The target is a halobacterial output domain-containing protein from Haladaptatus, or possibly one domain of it.

Target sequence: MEERVPIADWGEIETNLRRFAPDVDDHGPKLVARMGVARFTVARDGHVTAGMPLHEFDGRADSVVFDHDAGVIRIERAGLTYVFRRP

The starting design is a 90-residue minibinder: QPPIEYFRVRLRIIRIDNPGARPRYLSMPWNKRQFRELLREAKRLAAENPNLKFEIFSENPPVPLGISEAEQERLFQEMLAELRRIAASQ

This is the structural model for those sequences.
Amino acid sequence: MEERVPIADWGEIETNLRRFAPDVDDHGPKLVARMGVARFTVARDGHVTAGMPLHEFDGRADSVVFDHDAGVIRIERAGLTYVFRRP
Amino acid sequence: QPPIEYFRVRLRIIRIDNPGARPRYLSMPWNKRQFRELLREAKRLAAENPNLKFEIFSENPPVPLGISEAEQERLFQEMLAELRRIAASQ
């Protein structure tokens, strides 16, 4: 099942990200999740980077959808969704 | 000079206000600059067209092209034009 989490619900963002990824560092205003060579970062203001260093998404999210079974995070903002798949 | 890396990107375009309409799909290998251009264009089109939803999928790792870089750039520009046409068609 998908877990749609608004950015404002930061505790749930952290809970779901730690469930999704084995290595999550809390930097205060942002969380950095590492999955092999891929990274996912999310900040309290909604700024997200996701992917590998040379071809990563960079944008702002209103909400983040976690699909733990499929290994997918969807980053949502105003009619635009970026889909990050765990390598 | 290191070779330009390309990765598969798929774009799914959905009409929110017409549930009977089929989603449209555009897909090709893109480099980093092209991906940034796509993101910029998709953000603009989403702001101008609240009845559309854009989903962007990128795959890892990089993929081989099989065509020249010049031909791939031409196809990228054609895909941007097609994206604009899909958005303009309602």
């Amino acid at each position: 099942m998908e877990e749609r989490v608004p950015i404002a619900d930061w505790g749930e963002i952290e809970t779901n990200l730690r469930r999704f990824a084995p290595d999550v560092d809390d930097h205060g205003p942002k969380l950095v999740a590492r999955m092999g060579v891929a990274r996912f970062t999310v900040a309290r203001d909604g700024h997200v980077t996701a992917g590998m260093p040379l071809h990563e998404f960079d944008g702002r999210a209103d909400s983040v959808v976690f699909d733990h079974d499929a290994g997918v995070i969807r980053i949502e903002r105003a009619g635009l969704t970026y889909v990050f798949r765990r390598p | 000079q290191p070779p330009i890396e390309y990765f598969r990107v798929r774009l799914r375009i959905i009409r929110i206000d017409n549930p009977g309409a089929r989603p449209r799909y555009l897909s090709m290998p893109w480099n980093k600059r092209q991906f940034r251009e796509l993101l910029r264009e998709a953000k603009r089109l989403a702001a101008e067209n609240p009845n559309l939803k854009f989903e962007i999928f990128s795959e890892n790792p990089p993929v081989p092209l099989g065509i020249s870089e010049a031909e791939q750039e031409r196809l990228f520009q054609e895909m941007l034009a097609e994206l604009r046409r899909i958005a303009a068609s309602q």

The site comprises two largely strand-like stretches of the target, Met52 to Gly59 and Ala78 to Pro87. The binder's third strand pairs with the backbone of target Gly79, Thr81 and Val83, and its first helix lies alongside. All structures and outcomes here are computed, not measured.

The first round puts glutamine in place of binder Phe35, a first-helix residue resting on target Glu56 and Tyr82, and arginine in place of Lys53, which grazes target Gly79 and Thr81. The mutant's predicted binding is diminished. No reliable bound structure emerges; lost aromatic packing is a plausible cause, though this pair alone cannot establish it.

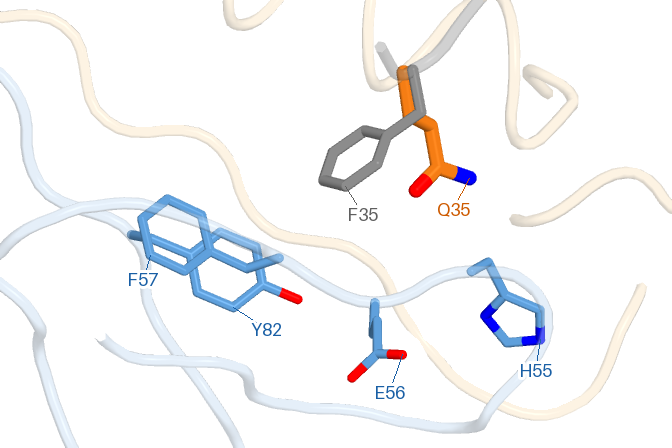
Glutamine (orange) in place of binder Phe35 (gray), overlaid on the earlier pose, with target His55, Glu56, Phe57 and Tyr82 in blue. The close-ups each come from a single predicted structure, whose polar contacts are dashed; the text follows the consensus of the predictions, so the two can differ.

Next come isoleucine in place of binder Phe7, which meets target His55 from the first strand, and again arginine in place of Lys53. Swapping these in is expected to leave binding about equal, and the start remains the current lead. Ile7 still meets His55, while binder Arg53 brushes target Gly79 and binder Ala46 settles against it. Since the arginine is tolerated here, suspicion for the previous loss falls on position 35.

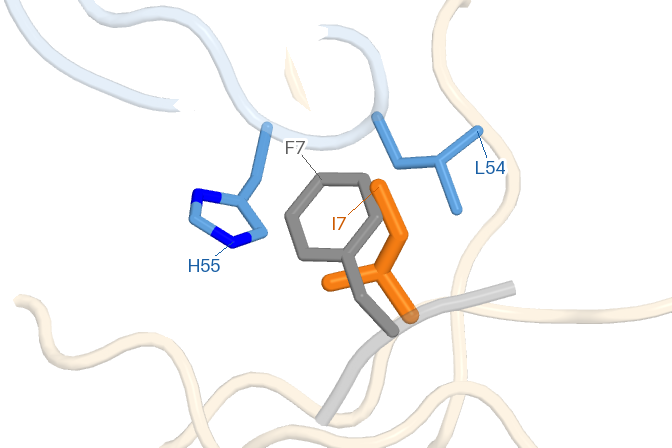
Isoleucine in place of binder Phe7, beside target Leu54 and His55.

On the binder's first helix, glutamine in place of Lys32, which leans on target Leu54, accompanies serine in place of Phe35. The pair appears detrimental to predicted binding. The complex is too uncertain to read, but serine is probably too small and polar to cover target Tyr82.

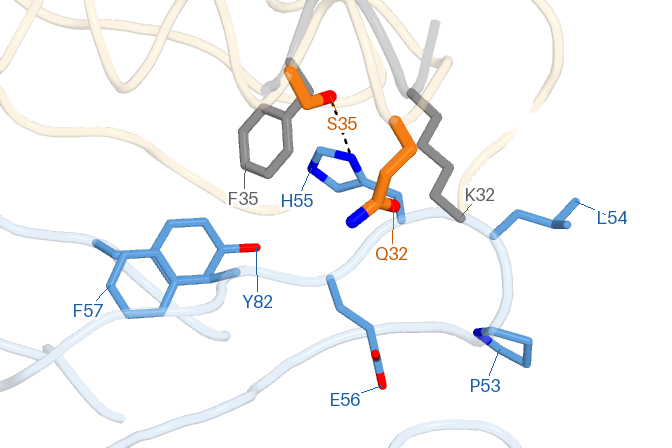
Serine in place of binder Phe35 and glutamine in place of Lys32, with target Leu54, Glu56 and Tyr82.

On the binder's pairing strand, glutamate in place of the peripheral Lys53 comes with arginine in place of Phe57, which covers target Val83. Probably, the modelled binder now holds less tightly. It has no dependable placement. Trading a hydrophobic contact for a charge may be costly, although the charge reversal at 53 could also contribute.

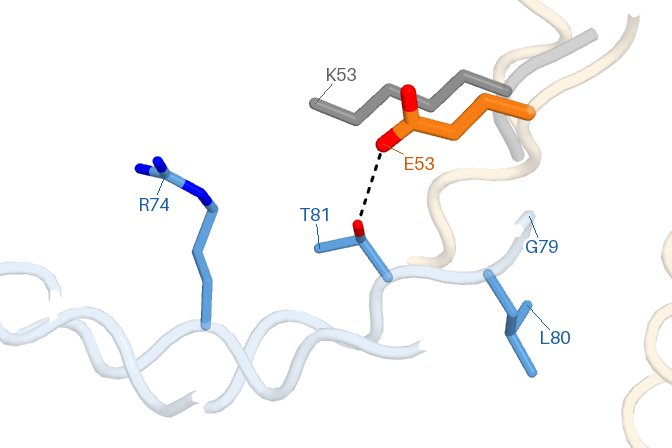
Glutamate in place of binder Lys53, near target Arg74, Gly79 and Thr81.

Another round puts isoleucine in place of binder Leu52, which skims target Gly79, and aspartate in place of Phe54, whose backbone hydrogen-bonds to target Gly79 and Thr81. This variant is predicted to bind less strongly, and its docking is unresolved. Aspartate is a poor strand former and may unsettle the pairing.

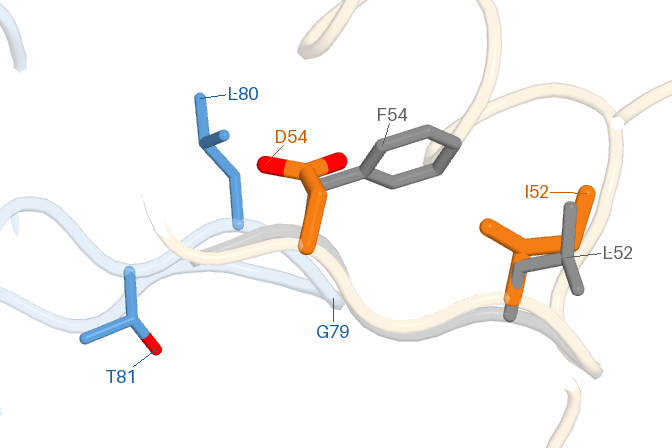
Aspartate in place of binder Phe54 and isoleucine in place of Leu52, overlaid on the earlier pose beside target Gly79, Leu80 and Thr81.

Aspartate then goes in place of both binder Glu5, just reaching target Leu54, and binder Glu55, lying against target Thr81. Computed binding is diminished in this mutant, with no trustworthy contacts to inspect. Charge is conserved, so shorter reach or aspartate's weaker strand preference may be responsible.

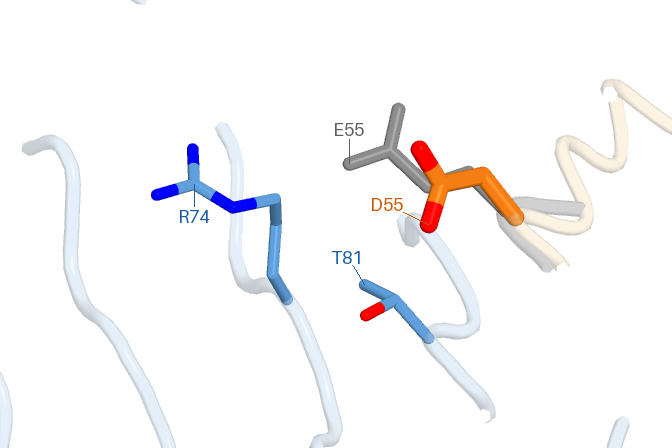
Aspartate in place of binder Glu55, near target Arg74 and Thr81.

Lysine in place of binder Glu55 changes that neighbour of target Thr81 alone. Swapping it in is expected to give a weaker binder. The bound arrangement is uncertain, but target Arg74 is nearby and may favor an acidic neighbour over a basic one.

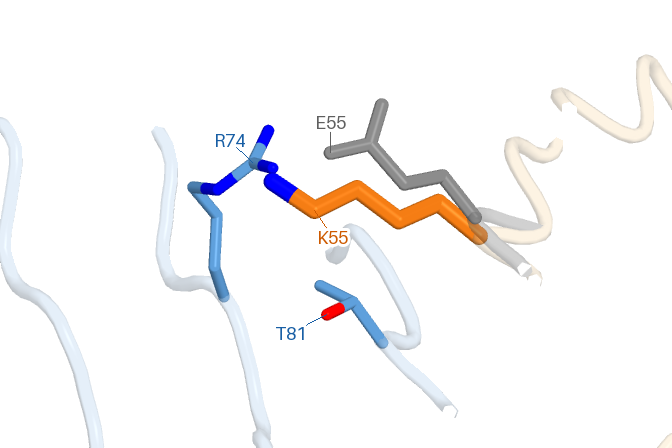
Lysine in place of binder Glu55, overlaid on the earlier pose with target Arg74 and Thr81.

Glycine in place of binder Ala42 removes a first-helix methyl group at the fringe of target Leu80. It appears inconsequential for predicted binding and is not kept. The glancing contact persists, suggesting the methyl adds little. Binder Ser58 gains packing and a hydrogen bond with target His55, to no evident benefit.

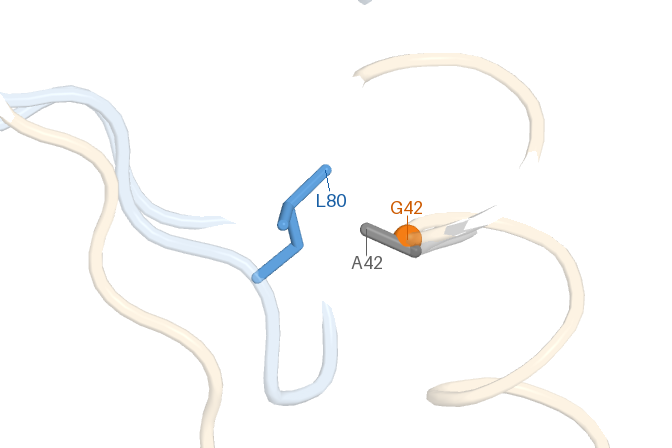
Glycine in place of binder Ala42, beside target Leu80.

Asparagine in place of binder Phe35 alters only the residue covering target Glu56 and Tyr82. The prediction is that the binder holds less tightly. No convincing complex forms, and this single mutation supports the idea that the ring's packing matters.

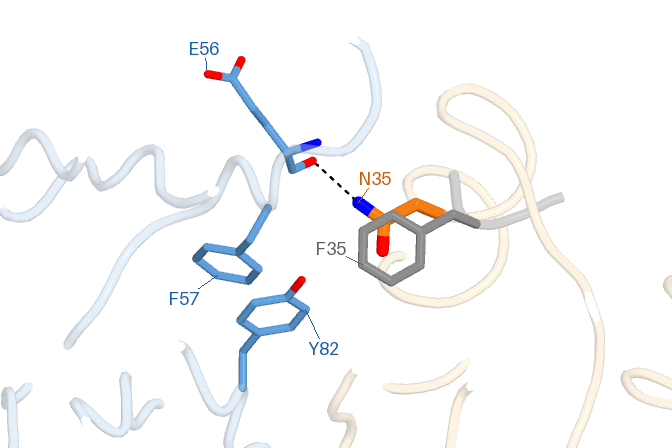
Asparagine in place of binder Phe35, with target Glu56, Phe57 and Tyr82.

Valine in place of binder Phe35 offers the same patch a small hydrophobic group. The modelled variant probably binds less strongly, again without a settled position. Hydrophobicity alone seems insufficient: all the replacements tried here lack phenylalanine's broad aromatic face.

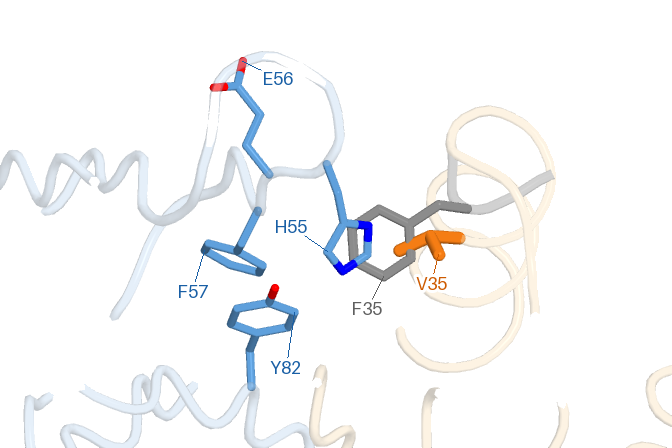
Valine in place of binder Phe35, with target His55, Glu56, Phe57 and Tyr82.

The next round combines arginine in place of binder Lys43, which touches target Leu80 from the first helix, with proline in place of Ser58, which contacts and hydrogen-bonds to target Tyr82 from the end of the pairing strand. The mutant's predicted binding is enhanced, and it becomes the current lead.

Arg43 keeps the Leu80 contact and adds a hydrogen bond to the backbone of target Asp58. Pro58 gives up serine's hydrogen bond but nestles against target His55 and Tyr82. Meanwhile binder Lys32 and Asn60 stop packing against target Leu54 and Met52, respectively. Arginine's reach, proline's rigid ring against two aromatics, or both could explain the gain.

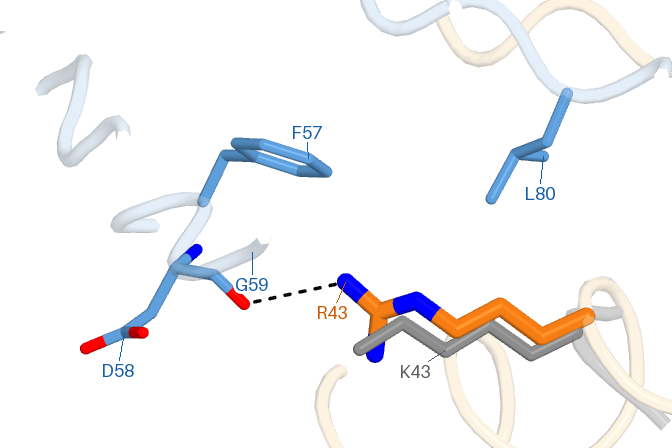
Arginine in place of binder Lys43, with target Phe57, Asp58, Gly59 and Leu80.

Glutamate in place of binder Pro61 changes a loop residue with no consistent target contact. It appears beneficial to predicted binding and is carried forward. Glu61 only brushes target Leu54, but binder Lys32 now lies against target Leu54 and Glu56, and binder Asn60 regains target Met52. A more flexible loop may let the surrounding interface settle.

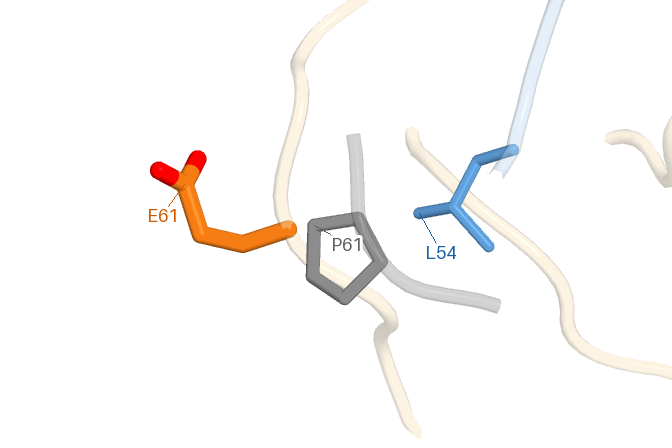
Glutamate in place of binder Pro61, near target Leu54.

Tryptophan in place of binder Phe7, now resting on target Leu54 and His55, comes with lysine in place of Leu52, at the edge of target Gly79. Probably, these leave the modelled binder attached less tightly. Both positions keep their contacts and binder Ile56 gains target Tyr82, but binder Lys32 slips off target Glu56, and binder Asn60 loses a hydrogen bond to the backbone of target Arg85. The larger ring may shift the interface, though the lysine cannot be excluded.

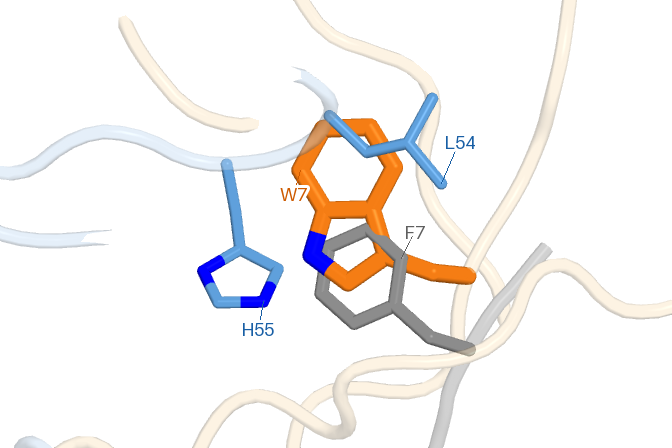
Tryptophan in place of binder Phe7, beside target Leu54 and His55.

Next are histidine in place of binder Phe54, paired with target Gly79 and Thr81, and leucine in place of Pro58, seated against target His55 and Tyr82. This variant is predicted to bind far less strongly than the current lead. It cannot be placed reliably; disturbing the pairing strand near both ends may be the cause, with each mutation's share unknown.

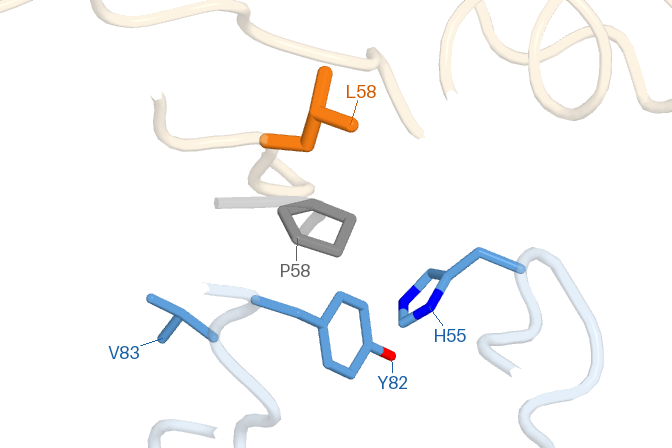
Leucine in place of binder Pro58, overlaid on the earlier pose with target His55, Tyr82 and Val83.

Isoleucine in place of binder Phe54 changes that same backbone-paired position alone. Computed binding is enhanced, making this mutant the current lead. Ile54 preserves the pairing with target Gly79 and Thr81 and adds packing against target Leu80. Binder Glu59 gains a backbone hydrogen bond to target His55, while binder Lys32 loses its packing with target Glu56. Being hydrophobic and beta-branched, isoleucine probably suits both the strand and Leu80 better than phenylalanine, histidine or aspartate.

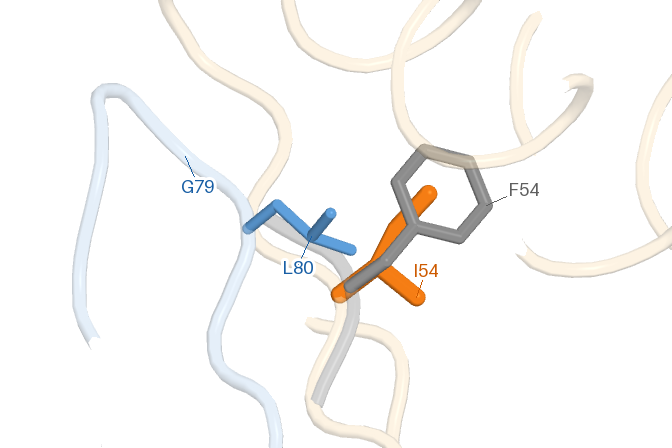
Isoleucine in place of binder Phe54, beside target Gly79 and Leu80.

Threonine in place of binder Ile16 alters a loop residue outside the interface. Swapping it in is expected to give an equally good binder, and it is not retained. Threonine makes no lasting target contact either, which likely explains the indifference.

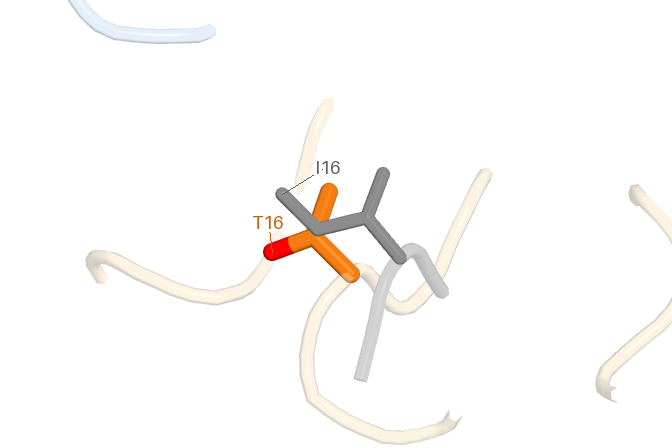
Threonine in place of binder Ile16, with no target residue close enough to show.

Arginine in place of binder Leu75 puts a charge on the second helix, at a position clear of the target. It appears inconsequential for predicted binding, so the current lead stands. The arginine finds no target partner, presumably being too distant.

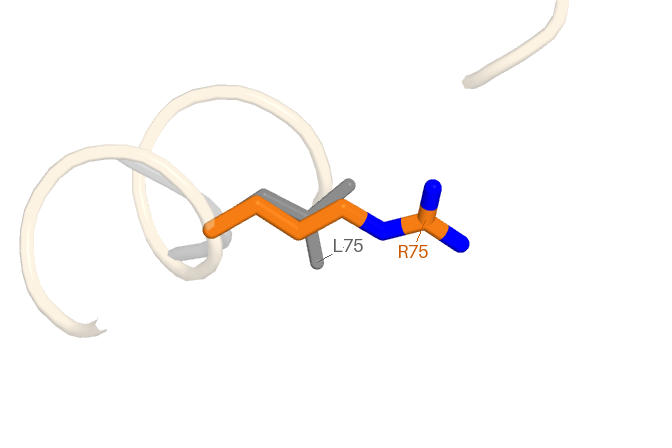
Arginine in place of binder Leu75, with no target residue in range.

Isoleucine in place of binder Trp30 shrinks a second-strand residue that also lacks a stable target contact. The prediction is that the binder holds more tightly, and the mutation is kept. Ile30 stays off the target, but binder Phe35 regains packing against target Glu56, and binder Arg10 no longer sits near the like charge of target Arg85. The effect is presumably indirect, since no contact at position 30 explains it.

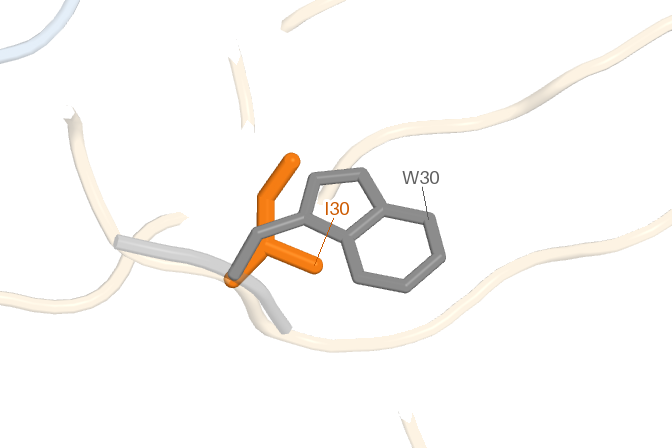
Isoleucine in place of binder Trp30, with no target residue nearby.

The best design overall carries Ile30, Arg43, Ile54, Pro58 and Glu61. It has a confidently modelled interface and is predicted to bind far better than the start.

Final sequence: QPPIEYFRVRLRIIRIDNPGARPRYLSMPINKRQFRELLREARRLAAENPNLKIEIFPENEPVPLGISEAEQERLFQEMLAELRRIAASQ

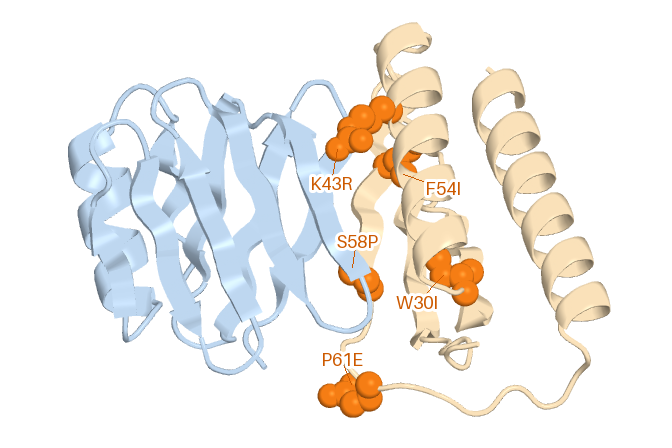
The final complex, with the target pale blue, the binder pale orange and side chains that differ from the start as orange spheres.

The predictions favor a binder strand paired with target Gly79, Thr81 and Val83. Along it they prefer a branched hydrophobic residue at 54, joining Ile56 against target Leu80, and glutamate at 55 beside target Thr81. Phenylalanine at 57 over target Val83 and proline at 58 against target His55 and Tyr82 also fit, though the evidence comes from paired mutations. On the helix, they favor an aromatic ring at 35 over target Glu56 and Tyr82 and, together with that proline, arginine at 43 reaching the backbone of target Asp58. Binder Lys32 adds a salt bridge to target Glu56, and binder Leu39 covers target Phe57.

Away from this core, the predictions favor glutamate over proline at binder position 61 and isoleucine over tryptophan at 30. They argue against small or polar residues at 35 and lysine at 55 and, less certainly, against polar residues at 54, aspartate at 55, arginine at 57, leucine at 58 and extra bulk at 7.